Mutations in a minibinder designed against a Shimia spike base protein

A phenylalanine, preceded in its loop by a tyrosine and a proline, was the most distinctive residue of the site considered here. The target was a spike base protein of the RCAP_Rcc01079 family from an unclassified Shimia, possibly a single domain of it, and the binder was a helical protein of 70 residues. All structures and binding effects described here were inferred by computation, and none was observed experimentally.

Target sequence: MGKDRFLGITSTTGPISYGFAVSPSDGTDLEEVTRSLMVGTTGDVRVTLMDQAEGDSLTLPALQPGALYPFRVKRIWASGSSAGGIIGLV

Starting binder: MSKKEIIEELRYLYENGPESEEGREIFIEAIKYAAKKGSKFAEVLLRMFEAFPESFEPLLYMFLKYLEKE

The starting binder could not be placed reliably on the target. Each trial mutated the best design so far, called the incumbent, and was compared with it.

Trial 1. Mutation of F to L at position 41, in helix 3, was predicted to improve binding. The binder now had a defined placement, with its L41 resting against target L58 and P61. A leucine may have suited this nonpolar patch better than a bulky, rigid ring did. The mutation was carried forward.

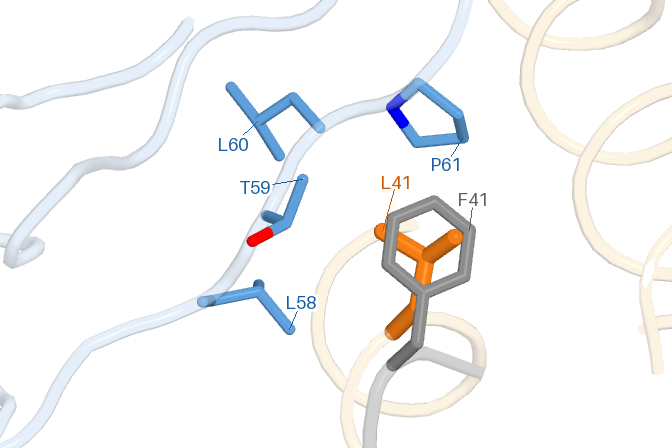
F to L at binder position 41 near target L58, T59, L60 and P61, with the old side chain gray, the new one orange and target residues blue. Throughout, dashed lines are the polar contacts of just the one model drawn; the discussion ignores those that don't recur across predictions.

Trial 2. With A to E at position 51, in helix 3, the design ranked better and became the incumbent. Neither alanine nor glutamate made a persistent contact with the target, so the contacts did not explain the gain.

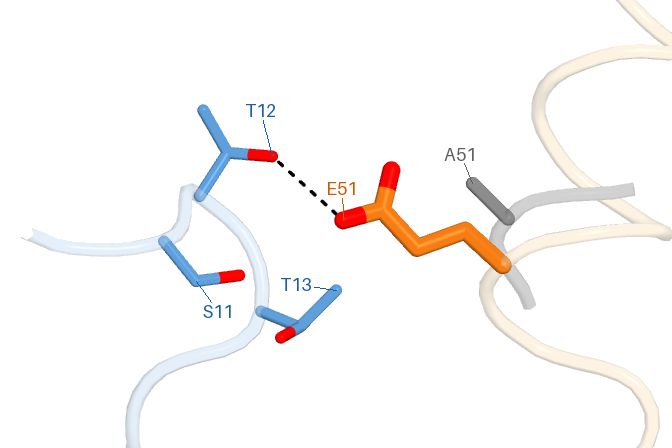
A to E at binder position 51, with target S11, T12 and T13.

Trial 3. Mutation of L to W at position 59, in helix 4, was predicted to be strongly deleterious. Binder L59 had lain against target F71, whereas the tryptophan variant had no reliable placement. The much larger indole probably could not fit the space beside the target ring. Leucine was retained.

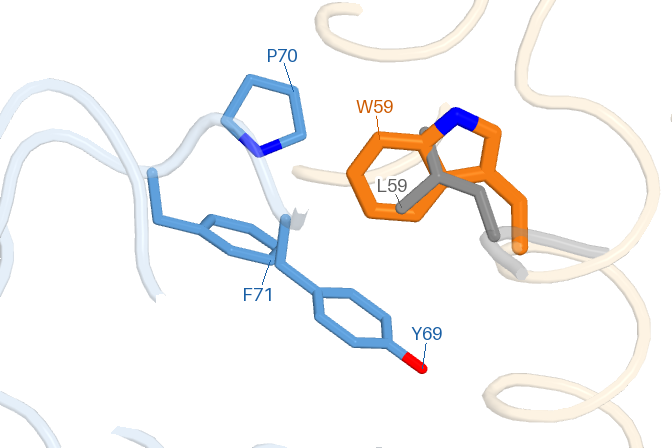
L to W at binder position 59, with target Y69, P70 and F71.

Trial 4. The variant with Y to D at position 61, in helix 4, was expected to be a weaker binder and was set aside. The tyrosine had covered target A62 and Q64, but the aspartate only grazed Q64. A new contact between binder L59 and target P70 did not compensate. A short, charged side chain probably offered this uncharged loop too little surface.

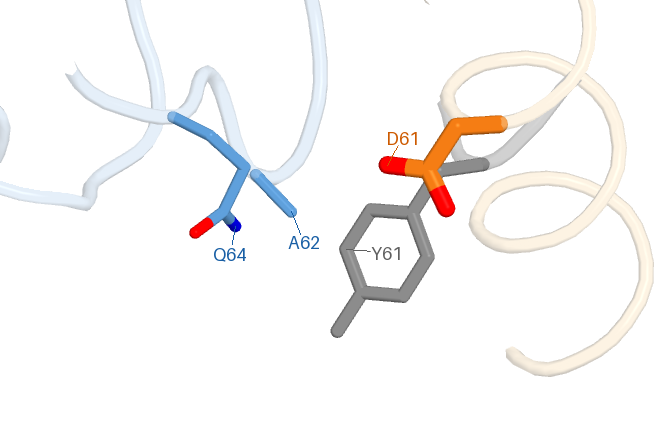
Y to D at binder position 61, with target A62 and Q64.

Trial 5. Changing L to R at position 45, in helix 3, was predicted to impair binding severely. Binder L45 had pressed against target F71, and with arginine the complex could no longer be modelled with confidence. Burying a charge in place of a nonpolar side chain was a likely cost. The incumbent stood.

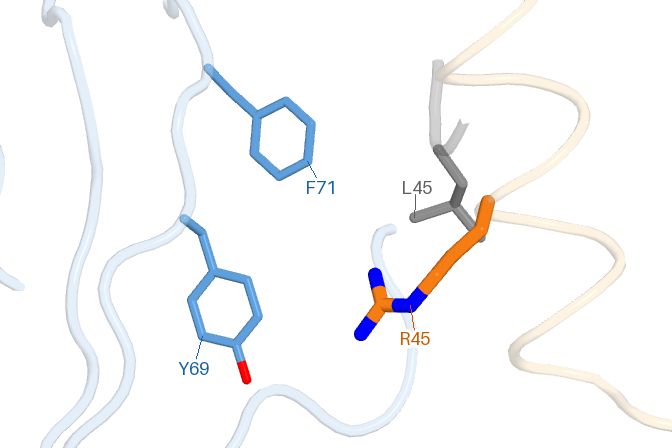
L to R at binder position 45, with target Y69 and F71.

Trial 6. The design with M to Q at position 62, in helix 4, ranked far worse and was discarded. Binder M62 had nestled among target L60, P61, L63, Y69 and F71, while the variant lacked a dependable binding geometry. Glutamine has a similar length, so its polar amide was probably the difficulty in these hydrophobic surroundings.

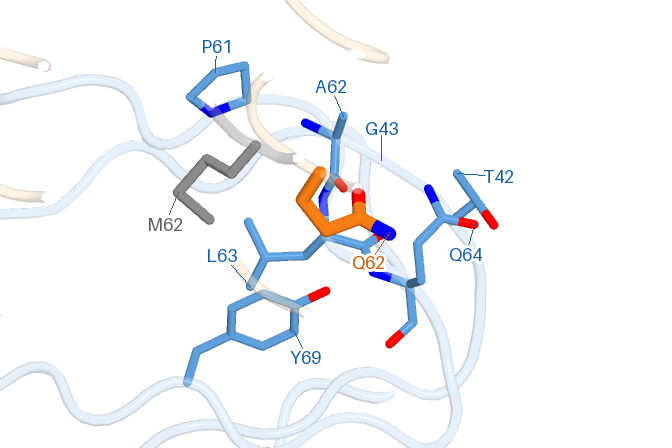
M to Q at binder position 62, with the variant superposed on the earlier design's pose and target P61, A62, L63, Q64 and Y69 among the residues drawn.

Trial 7. Mutation of L to I at position 41 was predicted to be deleterious, and leucine stayed. Isoleucine kept the contacts with target L58 and P61 and also reached L60, so lost contact was not the explanation. Its branching next to the backbone may have suited the helix or the local packing less well.

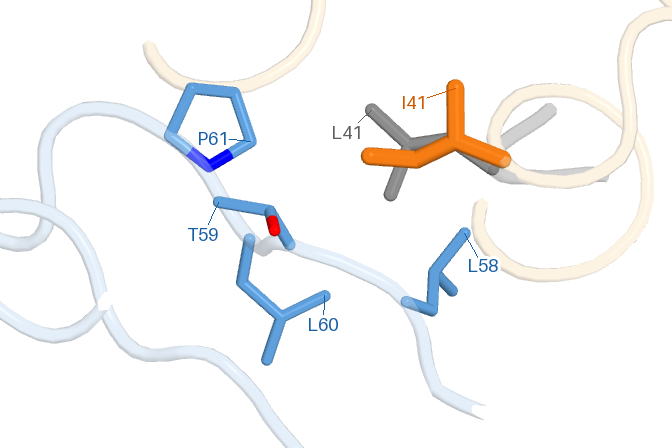
L to I at binder position 41, with target L58, T59, L60 and P61.

Trial 8. The variant with L to A at position 45 ranked worse and was not kept. Alanine no longer reached target F71, and binder Y61 lost its contact with target A62, although binder R47 gained a salt bridge to target D51. Together with the arginine result, this suggested that position 45 needed nonpolar bulk, and that a gap was less damaging than a charge.

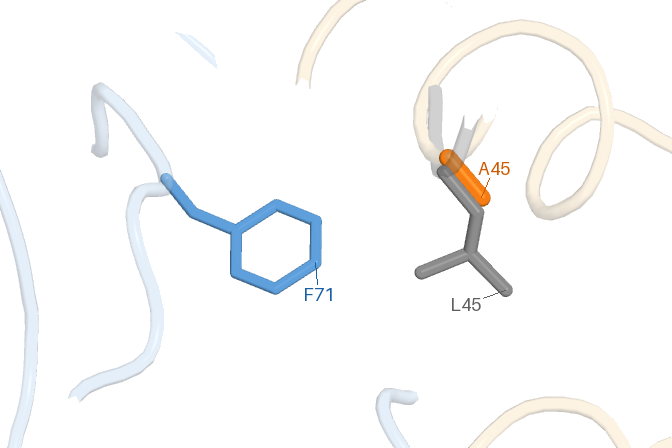
L to A at binder position 45, with target F71.

Trial 9. Mutation of Y to F at position 66, in helix 4, was predicted to be neutral. Either ring made only glancing contact with target P61, which suggested that the tyrosine hydroxyl contributed little at the interface. The incumbent kept its tyrosine.

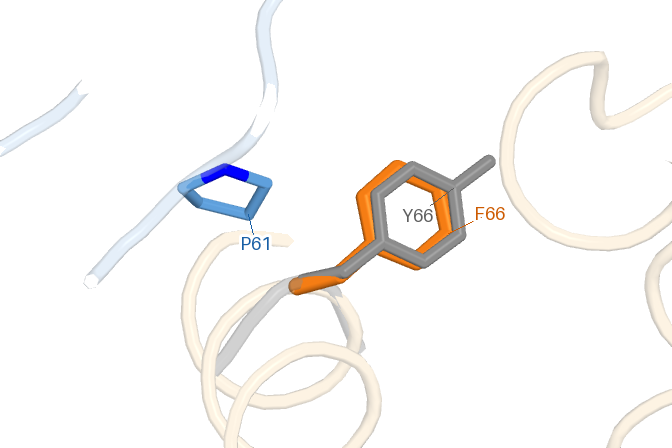
Y to F at binder position 66, with target P61.

Trial 10. With K to D at position 65, in helix 4, the design was expected to be a much weaker binder. The lysine had lain against target A62, and the aspartate variant could not be positioned reliably. Aspartate lacks the long hydrocarbon stem of lysine, reverses its charge and favors helices less, and any of these could have mattered. Lysine remained.

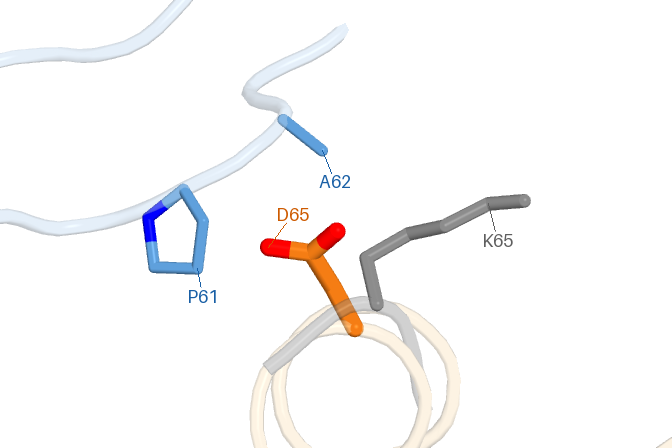
K to D at binder position 65, with the variant superposed on the earlier design's pose beside target P61 and A62.

Trial 11. Mutation of Y to H at position 61 was predicted to be beneficial and was adopted. Histidine kept the contact with target Q64 but gave up the one with A62. Given the earlier aspartate result, a compact polar ring may have matched the glutamine better than either a larger ring or a short acid. In this new incumbent, binder R47 also formed a salt bridge with target D51.

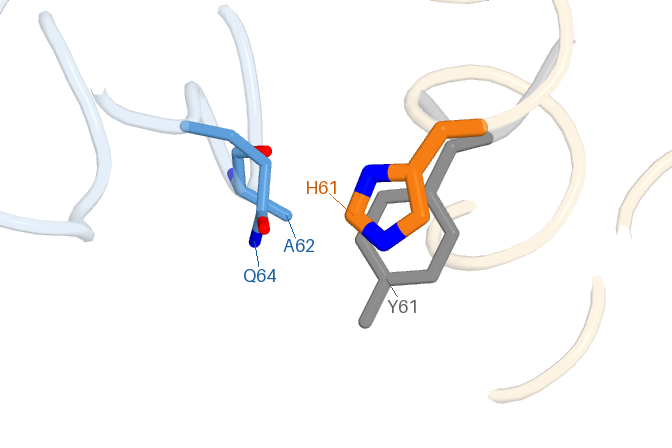
Y to H at binder position 61, with target A62 and Q64.

Trial 12. Two mutations in helix 3, L to T at position 41 and R to H at position 47, were together predicted to impair binding greatly. Threonine merely brushed target L58 and lost P61, while histidine did not maintain the salt bridge to target D51. Both nonpolar packing and a charge pair were thus reduced, and their shares of the loss could not be separated. Neither mutation was kept.

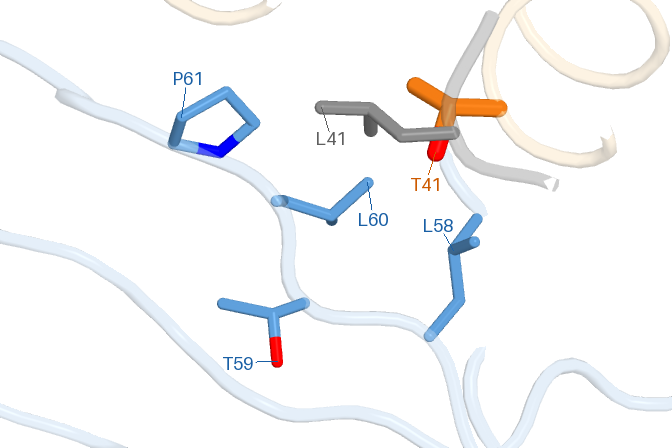
L to T at binder position 41, with target L58, T59, L60 and P61.

Trial 13. Mutation of R to I at position 47 ranked worse, so arginine was retained. The salt bridge to target D51 disappeared, and isoleucine found no lasting contact in its place. As histidine had also failed to engage the aspartate, the position appeared to favor a long, positively charged side chain.

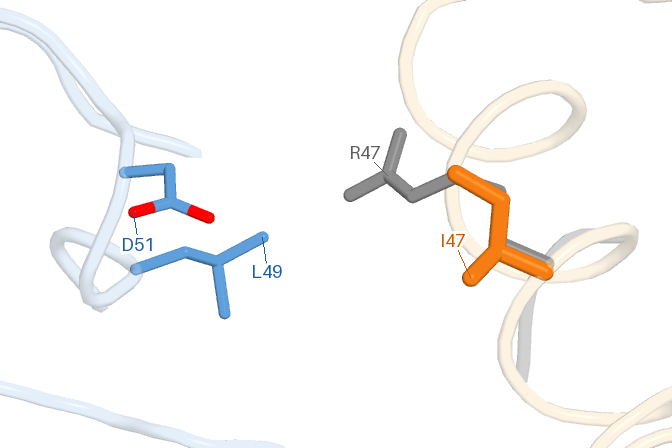
R to I at binder position 47, with target L49 and D51.

Trial 14. Changing M to A at position 62 was predicted to be highly deleterious. With the methionine side chain removed from among target L60, P61, L63, Y69 and F71, the binder had no well-defined placement. Alanine was nonpolar but small, and glutamine had been long but polar, so this position seemed to need both reach and hydrophobicity. Methionine stayed.

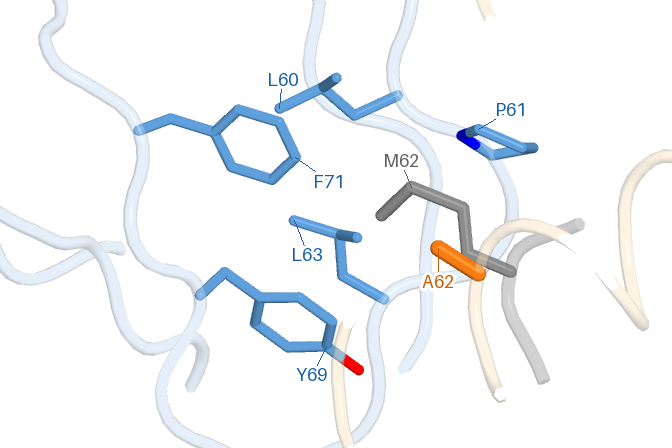
M to A at binder position 62, with target L60, P61, L63, Y69 and F71.

Trial 15. The combination of M to F at position 48, in helix 3, and K to Y at position 69, in helix 4, ranked far worse and was dropped. Binder M48 had contacted target F71, and binder K69 had lightly touched target D44 and P61. The double variant had no reliable placement. Crowding beside F71 or removal of a positive charge near D44 could have been responsible, but neither was tested alone.

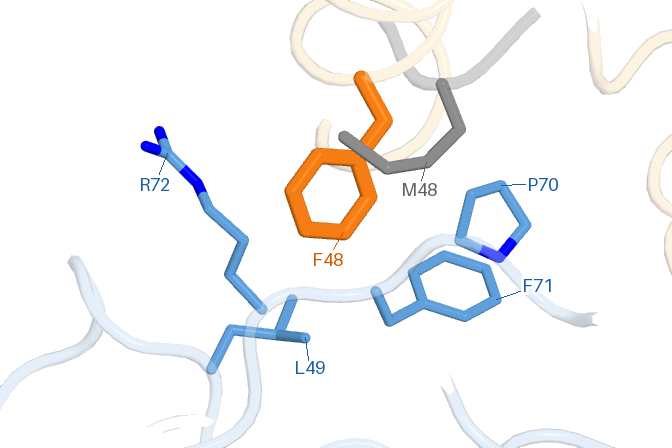
M to F at binder position 48, with target L49, P70, F71 and R72.

Trial 16. Mutation of F to E at position 52, in the loop after helix 3, was predicted to leave binding about the same. The phenylalanine had rested on target P70, whereas glutamate had no persistent partner. Binder M48 gained a contact with P70, while binder L41, V44 and S55 lost theirs with target P61, L58 and P70, respectively. The contacts did not explain why these losses cost so little. The incumbent was unchanged.

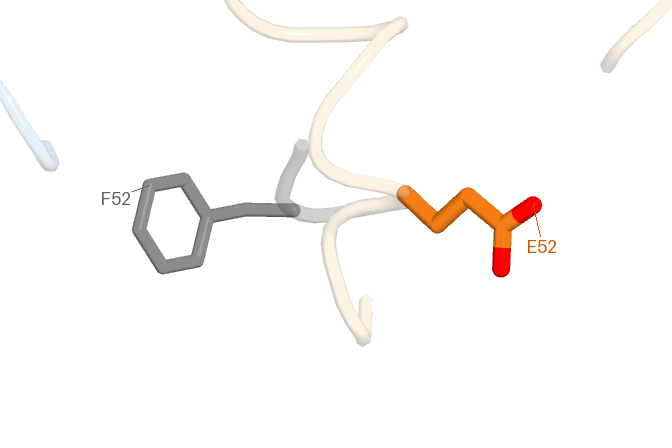
F to E at binder position 52, with the old binder superposed on the new pose and no target residue close enough to draw.

Trial 17. The variant with K to R at position 69 was expected to be a stronger binder and became the incumbent. Lysine had only skimmed target D44 and P61, but arginine formed a salt bridge with D44. Its longer reach and broad guanidinium group probably allowed better pairing with the carboxylate, which the uncharged tyrosine tried earlier could not have supplied.

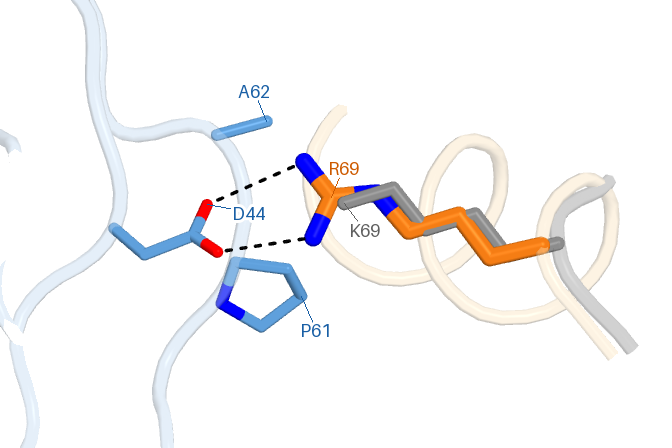
K to R at binder position 69, with target D44, P61 and A62.

Trial 18. Together, E to D at position 19, in a loop, and M to A at position 48 were predicted to improve binding, and both were carried forward. Neither acid at position 19 made steady contact with the target. Alanine at 48 still met target F71, as methionine had. A small residue may have let helix 3 sit more comfortably against the ring, in keeping with the poor result of the pair containing F48, but neither mutation could be credited individually.

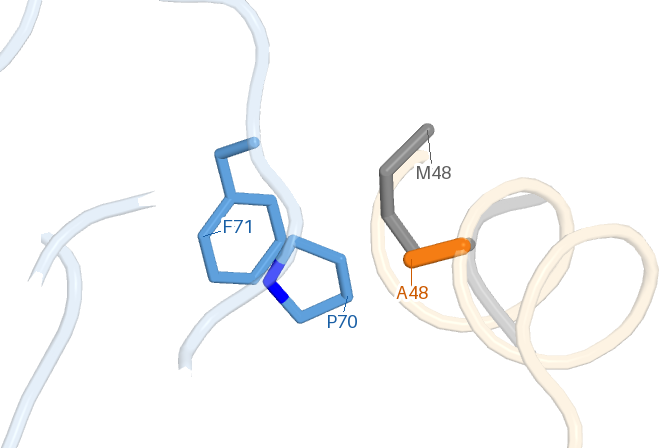
M to A at binder position 48, with target P70 and F71.

Trial 19. Mutation of P to D at position 18, in the same loop as position 19, was predicted to be beneficial and was adopted. Neither residue engaged the target consistently, so the contacts gave no explanation. An indirect effect on the binder's own loop was possible.

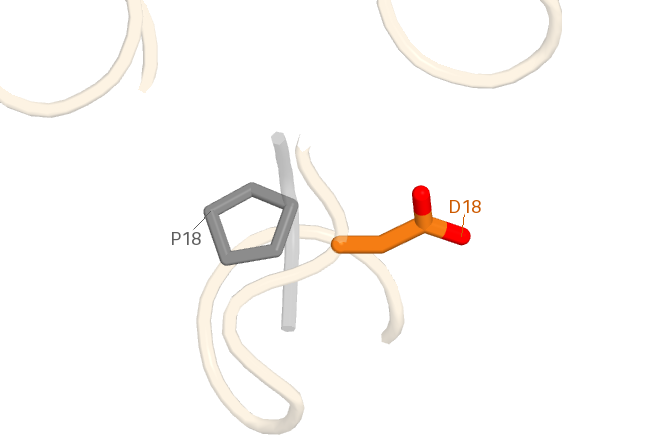
P to D at binder position 18, with no target residue close enough to draw.

The design from trial 19 was the best overall. It ranked far better than the starting binder and had a confidently predicted interface, carrying the new residues D18, D19, L41, A48, E51, H61 and R69.

Final binder: MSKKEIIEELRYLYENGDDSEEGREIFIEAIKYAAKKGSKLAEVLLRAFEEFPESFEPLLHMFLKYLERE

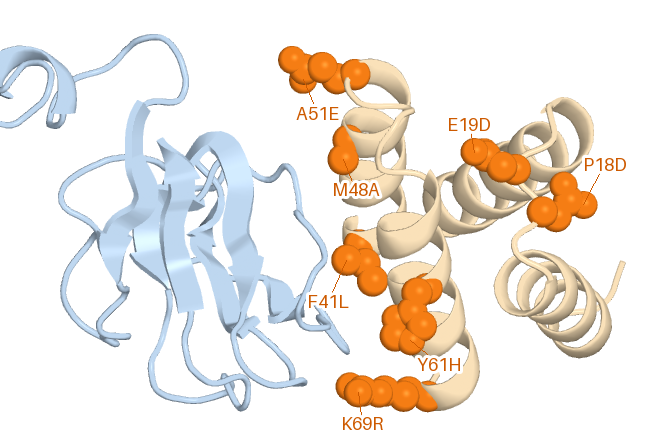
The final complex, with the target pale blue, the binder pale orange and side chains that differ from the start shown as orange spheres.

Overall, the predictions favored a closely fitted nonpolar core around target F71, built from binder helices 3 and 4. Binder V44, L45, A48, L59 and M62 all met that ring, with M62 extending to target L60, P61, L63 and Y69. Position 62 needed a long hydrophobic side chain, positions 45 and 59 did best with leucine, and alanine sufficed at 48. Against target L58 and P61, leucine was the preferred residue at binder position 41.

Around this core, the predictions favored arginines at binder positions 47 and 69 to pair with target D51 and D44, histidine at 61 against target Q64, and lysine at 65 against target A62. Binder Y14 also hydrogen-bonded to Q64, though it was never varied. Positions 52 and 66 tolerated the substitutions tried. The changes to avoid, by these predictions, were polar or truncated side chains at 45 and 62, tryptophan at 59, phenylalanine or β-branched residues at 41, aspartate at 61 or 65, and loss of the positive charge at 47.